Q: What is the target?

A: An acyl carrier protein from Micromonospora, or possibly one domain of it. The binder is a nanobody.

Q: Here is the target sequence: MPEHPTHPLLTVANFVEVFETCYRSVTRIDRSVAPTDRLQDLRIDSLHLMEILVALEEHYRIRLVDNEEVARVESVSELHHLVAQQLDERAEAA

And here is the starting nanobody: QVQLQESGGGLVQAGGSLRLSCAASGNTSSVFVIGWYRQAPGKEREFVAAISRKDNINYADSVKGRFTISRDNAKNTVYLQMNSLKPEDTAVYYCASENGVYWGQGTQVTVSS

The predicted pose of the binder on its target:
Amino acid sequence: MPEHPTHPLLTVANFVEVFETCYRSVTRIDRSVAPTDRLQDLRIDSLHLMEILVALEEHYRIRLVDNEEVARVESVSELHHLVAQQLDERAEAA
Amino acid sequence: QVQLQESGGGLVQAGGSLRLSCAASGNTSSVFVIGWYRQAPGKEREFVAAISRKDNINYADSVKGRFTISRDNAKNTVYLQMNSLKPEDTAVYYCASENGVYWGQGTQVTVSS
Repeated sequence: MPEHPTHPLLTVANFVEVFETCYRSVTRIDRSVAPTDRLQDLRIDSLHLMEILVALEEHYRIRLVDNEEVARVESVSELHHLVAQQLDERAEAA
Repeated sequence: QVQLQESGGGLVQAGGSLRLSCAASGNTSSVFVIGWYRQAPGKEREFVAAISRKDNINYADSVKGRFTISRDNAKNTVYLQMNSLKPEDTAVYYCASENGVYWGQGTQVTVSS
């Protein structure tokens, strides 16, 4: 049974708001993003993706770029899940 | 740098109402979600409610229908309207940002029977 999100302020809807902002800042494309969107379908190259991941790292004060699980992330919702996990690990380490 | 400041706590009888405020200052454009947590003595901190800049709202089950979260972007302030208060709602209430980095100092809410 999947557990609840470990950060209740970080719902998938709230994460999409942050992701859209990072996406727009990096790509200059103003589009809606859905949780089920695949990262490869967002019209970004590998540099754009790296820049978005760095922006998310800075916003959430977590590590994403060096996280080996990032390579397995295919969708925005999967990225949300990884971010939530990293926030929990950050909180447990504190 | 973001500073969060709670206000509006106090003593109220069961069935009464209070409105909490969380005023944000500093680099507020970097904050997308403000939420409320509460912690009663001897208990773990628990989630209460959250609101995003696009009005995505969620509540803990224990407060649904009684509490309403809202925001005023011009004032960089989030409000928690607490109605039908019960003694079980007694706690220190904290506001926090979604990244868990920025927290207020807390405001005491005491509900007497």

Where is the site?

A: It spans the target's loop around P8 and L9, a helical stretch from A13 to T21, and patches near H59 and R90. Numbering is sequential along each chain and follows no antibody scheme. All structures and binding effects here are computed, and none is measured.

Q: Is R to E at binder position 53 predicted to improve binding, or is it a liability?

A: It's a liability. Both versions of this CDR2 residue only graze the target's E17, but the charge reversal may be unwelcome beside that acid.

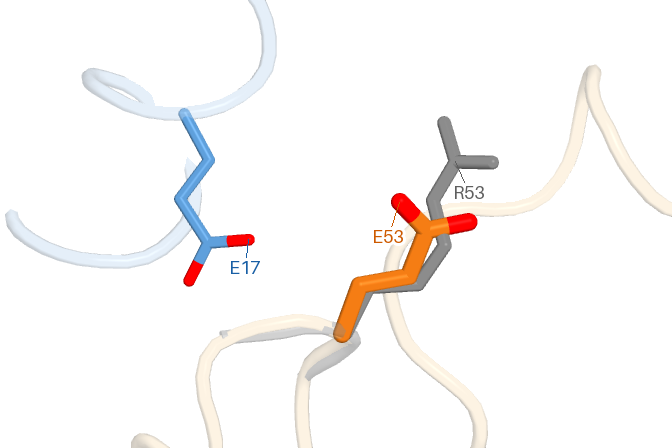
R to E at position 53 near target E17, with the old side chain gray, the new one orange and target residues blue. Each close-up shows one of several predicted models, with close polar atoms joined by dashes; a bond that most other predictions lack is treated as absent in the text.

Q: I'm tempted to drop the mutant with N to W at position 58 and Y to F at position 102. Would I miss a better binder?

A: No, predicted binding declines sharply. The binder's N58 hydrogen-bonds to the backbone of target P8, and its Y102 to target R61. The mutant has no reliable placement, and neither change can be blamed individually.

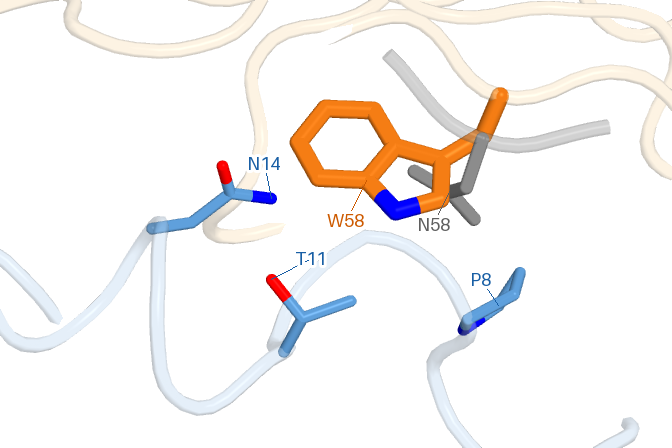
N to W at position 58, with target P8, T11 and N14.

Q: Does N to M at position 58 leave predicted affinity intact?

A: No, it drops steeply. Methionine rests against target L9 and T11, and the binder's E98 gains contact with that leucine, but the hydrogen bond to P8 goes. Nonpolar contact seems a poor substitute.

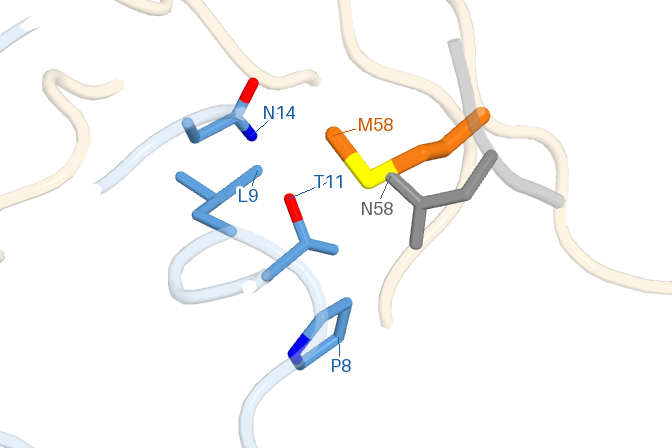
N to M at position 58, with target P8, L9, T11 and N14.

Q: Is the mutant with N to D at position 58 predicted to bind worse than the best design so far?

A: Yes, much worse. Aspartate loses the bond to target P8 and only brushes T11. It resembles asparagine in shape but cannot donate a hydrogen bond to a backbone carbonyl, which may explain the loss.

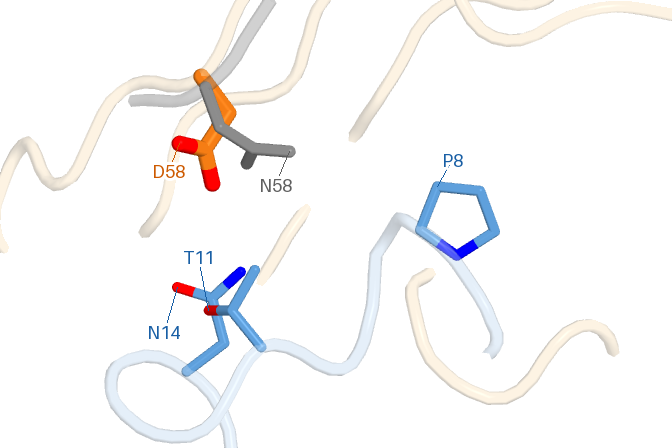
N to D at position 58, with target P8, T11 and N14.

Q: Does V to I at position 33 help or hurt predicted binding?

A: It hurts badly. The binder's V33, in CDR1, lies against target N14, while the mutant has no dependable binding geometry. Space may be too tight for an extra carbon.

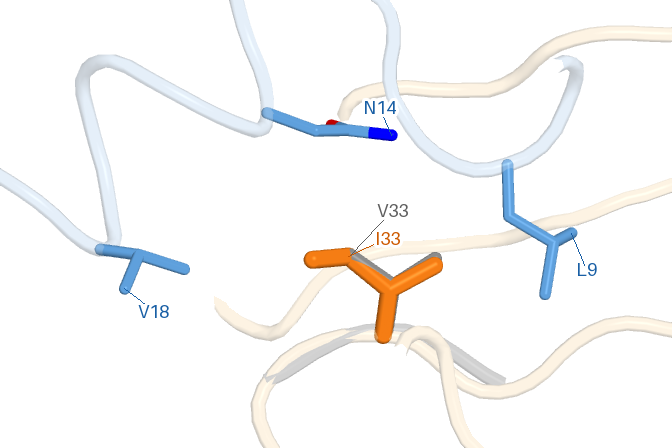
V to I at position 33, with target L9, N14 and V18.

Q: Would skipping K to R at position 54 mean missing a better binder?

A: Yes, keep it; predicted binding improves, making this the best design so far. Like lysine, arginine lies against target E17, hydrogen-bonds to it through its backbone and forms a salt bridge with E20, despite the nearby positive R24. The binder's N56 loses its bond to E17. Arginine's broader charged group may suit these acids, though the contacts don't explain the gain.

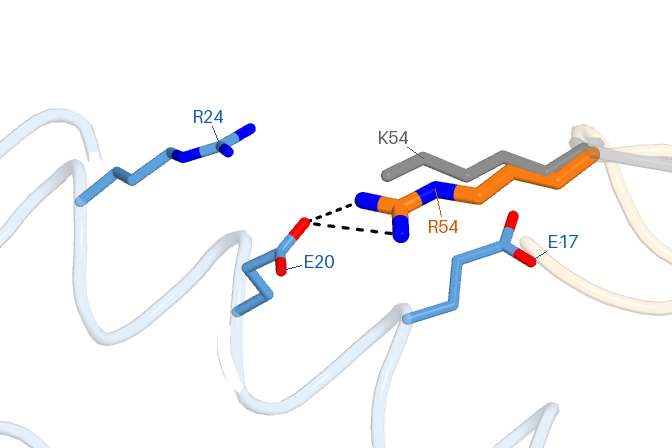
K to R at position 54, with target E17, E20 and R24.

Q: Does predicted affinity survive F to E at position 32 with R to Y at position 53?

A: No, it drops. The binder's F32 covers target V18, T21 and H59. Glutamate keeps V18 and hydrogen-bonds to T21, but leaves H59 and brings negative charge near E17. Tyrosine loses R53's backbone bond to E17, although the binder's N56 regains its own. Either change could be responsible.

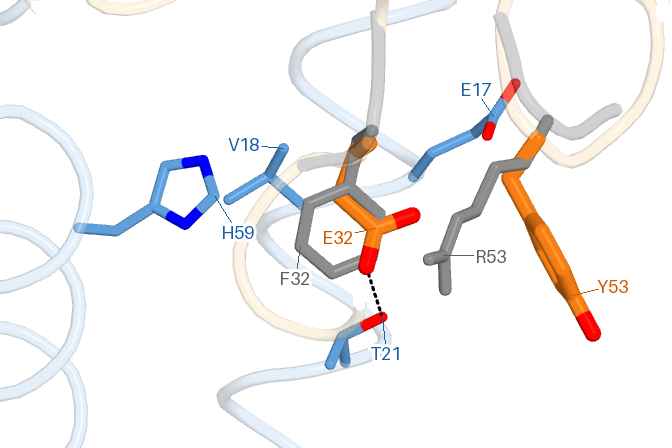
F to E at position 32 and R to Y at position 53, with target E17, V18, T21 and H59.

Q: Is S to H at position 52 predicted to be worse than the best design so far?

A: Yes, far worse. The binder's small S52 hydrogen-bonds to target E17, and the mutant cannot be placed with confidence. A ring probably crowds this spot.

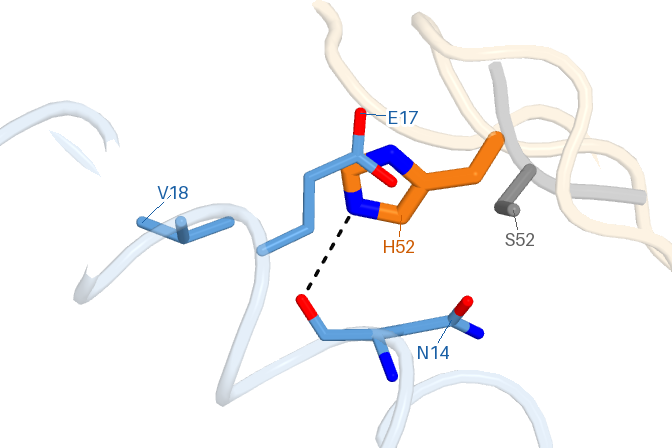
S to H at position 52, with target N14, E17 and V18.

Q: Are G to Y at position 100 and Y to E at position 102 an improvement or a liability?

A: A predicted improvement, and both carry forward. In CDR3, glycine hardly reaches target R90, whereas tyrosine settles against H7, L9 and L87 and hydrogen-bonds to the L9 backbone. Glutamate replaces a hydrogen bond to target R61 with a salt bridge, and the binder's E98 adds contact with target H59. Filling space and pairing charges could both contribute.

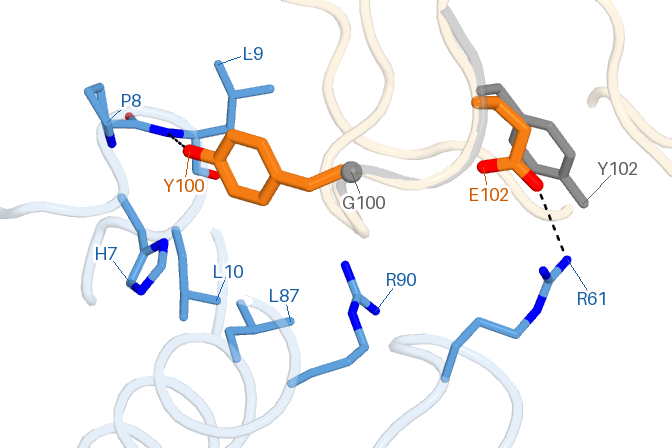
G to Y at position 100 and Y to E at position 102, with target H7, L9, R61 and L87.

Q: Would I miss a better binder by dropping E to N at position 98 with N to W at position 99?

A: No, predicted binding falls a long way. Position 98 loses its hydrogen bond to target H59. Tryptophan touches a broad patch, including target H7, L9, H59 and Y60, but gives up N99's backbone bond to R90. The binder's V33 and N58 also lose their contacts, so the large ring may gain surface at its neighbours' expense.

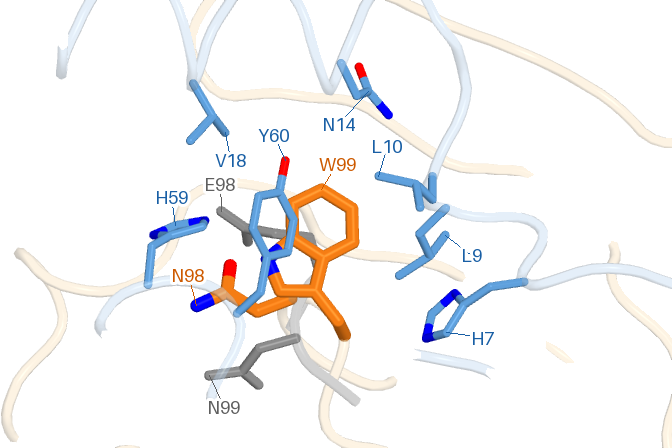
E to N at position 98 and N to W at position 99, with target H7, L9, H59 and Y60.

Q: Do N to D at position 58 and Y to L at position 100 preserve predicted affinity?

A: No, it drops sharply. Aspartate again loses the bond to target P8. Leucine keeps target H7 and L9 but loses L87 and the hydrogen bond to L9. Since aspartate is already costly alone, leucine's share is unclear.

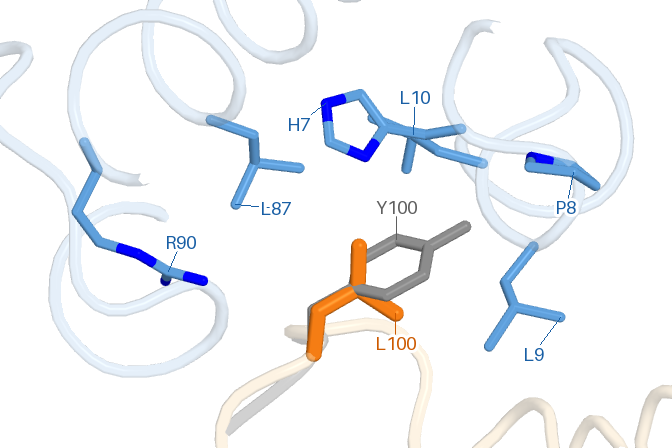
Y to L at position 100, with target H7, L9 and L87.

Q: Is the mutant with F to I at position 32 and E to D at position 98 predicted to bind worse than the best design so far?

A: No, better, and both changes stay. Isoleucine keeps phenylalanine's contacts with target E17, V18, T21 and H59. Aspartate retains the H59 hydrogen bond and adds L9, while the binder's N99 gains target R61. The smaller pair may fit more snugly, even though binder V33 leaves target L9 and binder N58 loses its bond to P8.

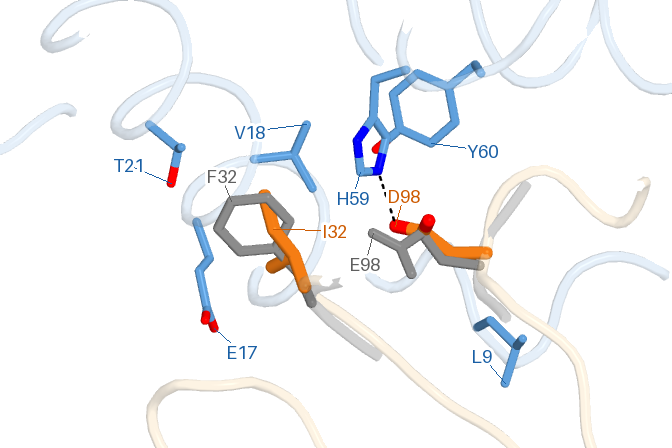
F to I at position 32 and E to D at position 98, with target L9, V18, T21 and H59.

Q: Do R to S at position 53 and N to A at position 99 help or harm predicted binding?

A: They harm it greatly. Serine still hydrogen-bonds to target E17, but alanine loses N99's bonds to target H59 and R90 and its contacts with Y60 and R61. The binder shifts, pulling its I32 off target T21 and H59. Losing asparagine is a plausible cause, though it isn't isolated.

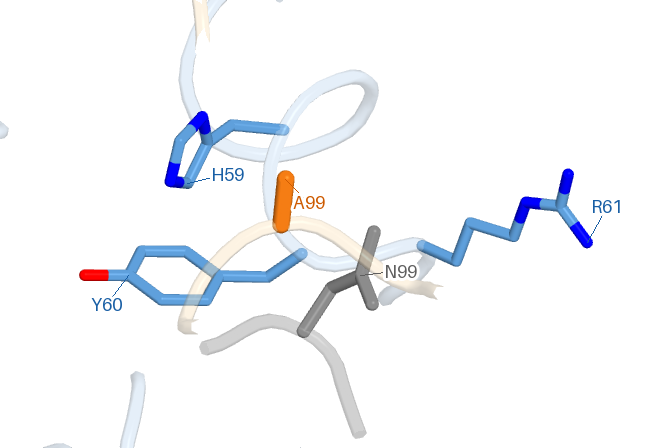
N to A at position 99, with target H59, Y60 and R61.

Q: I'm tempted to leave out Y to H at position 100. Would I miss a better binder?

A: No, predicted binding is far weaker. Histidine makes no lasting contact where tyrosine engages target H7, L9 and L87, and binder V33's renewed contact with L9 doesn't compensate. Tyrosine's longer reach and hydroxyl probably matter.

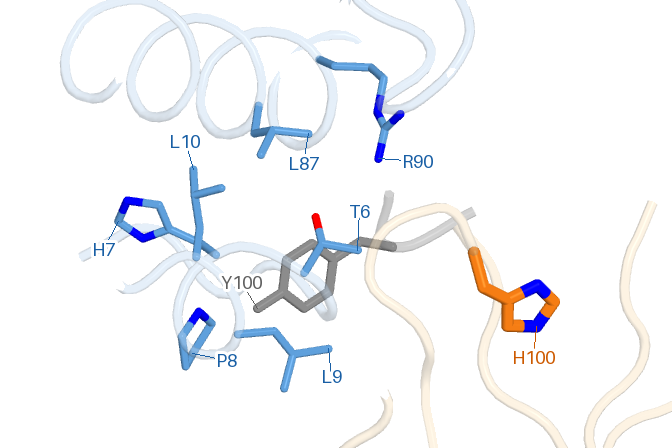
Y to H at position 100, with target H7, L9 and L87.

Q: Does S to T at position 97 leave predicted affinity intact?

A: Yes, it is about the same, so serine stays. Both residues only skim target L9, and the extra methyl apparently has little to engage.

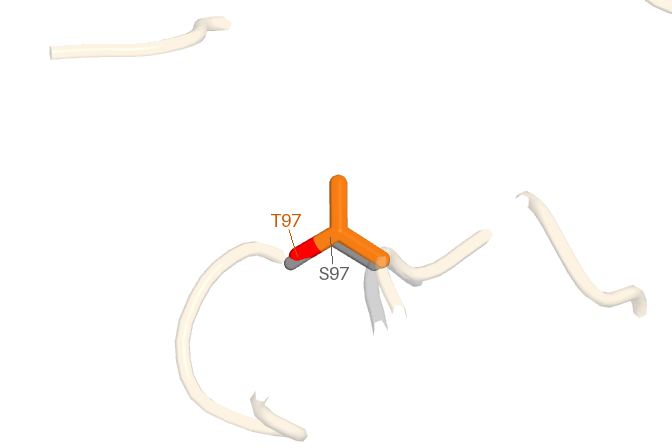
S to T at position 97, with no target residue near enough to draw.

Q: Is D to R at position 98 with Y to I at position 100 predicted to be worse than the best design so far?

A: Yes, much worse, with no trustworthy placement. The changes remove side chains that hydrogen-bond to target H59 and L9. Arginine's length, the missing ring or both could be responsible.

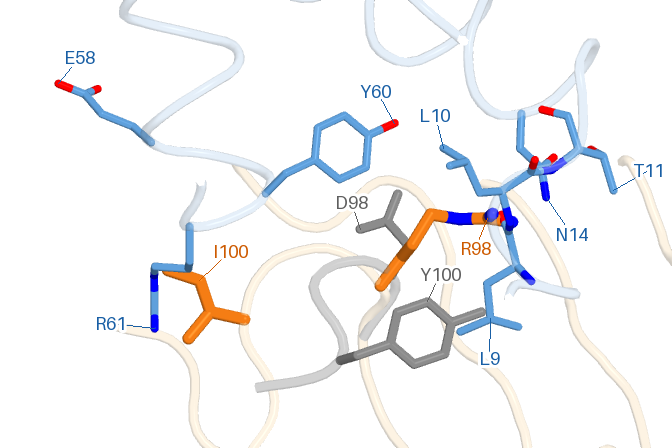
D to R at position 98 and Y to I at position 100, overlaid on the earlier design's pose, with target L9, Y60 and R61.

Q: Are V to L at position 33 and D to Q at position 98 a predicted gain or a liability?

A: A large liability. Leucine still meets target N14, while glutamine leaves L9 for Y60 and bonds to the H59 backbone. Binder S30 and R54 gain contacts, but the framework's Y37 and F47 lose target L9. The longer side chains may disturb the seating, with neither singled out.

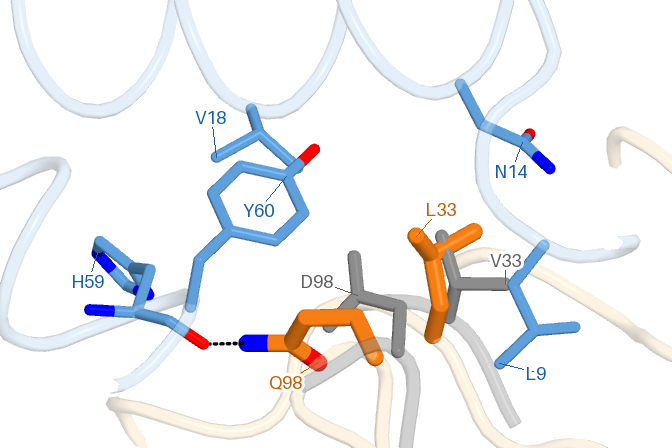
V to L at position 33 and D to Q at position 98, with target L9, N14, H59 and Y60.

Q: Would dropping D to H at position 98 mean missing a better binder?

A: No, predicted binding is about equal, so aspartate stays. Histidine trades target L9 for V18 and Y60 while still hydrogen-bonding to H59, and binder V33 picks up L9. Negative charge seems dispensable here.

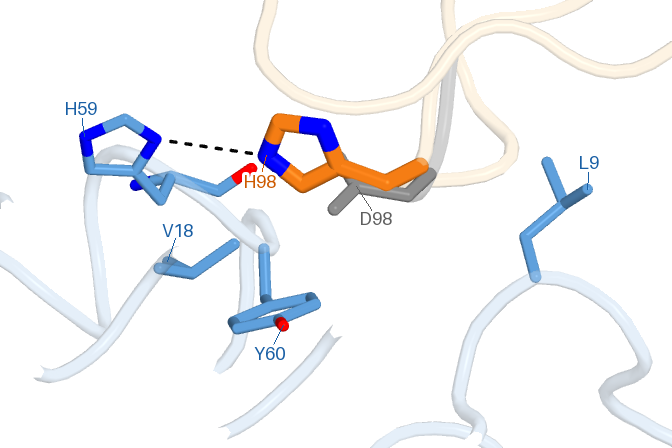
D to H at position 98, with target L9, V18, H59 and Y60.

Q: Which design is best overall?

A: The one carrying I32, R54, D98, Y100 and E102. It has a confidently modelled interface and is predicted to bind far better than the start.

Its sequence is: QVQLQESGGGLVQAGGSLRLSCAASGNTSSVIVIGWYRQAPGKEREFVAAISRRDNINYADSVKGRFTISRDNAKNTVYLQMNSLKPEDTAVYYCASDNYVEWGQGTQVTVSS

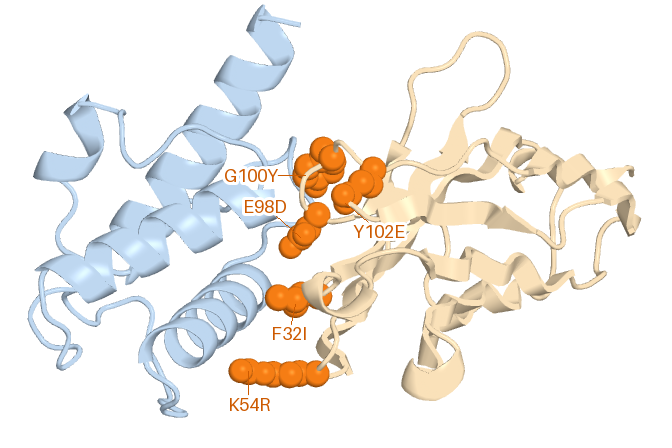
The final complex, with the target pale blue, the binder pale orange and side chains that differ from the start as orange spheres.

Q: What does this target want from a binder?

A: The predictions favor a CDR3 with tyrosine at 100 against target H7, L9 and L87, asparagine at 99 beside H59 and Y60, and an acid at 102 facing R61. At 98, aspartate or histidine serves as a hydrogen-bond partner for H59.

In CDR2, they favor a small serine at 52 and arginines at 53 and 54, facing the target's acidic E17 and E20 region. Nonpolar I32 covers target V18 and T21, compact V33 meets N14, and framework Y37 and F47 rest on P8 and L9.

They argue against acids beside target E17, extra bulk at binder positions 33 and 52, and replacing Y100. Binder N58 is also best retained: every mutant replacing it fares badly, although its hydrogen bond is absent from the final model.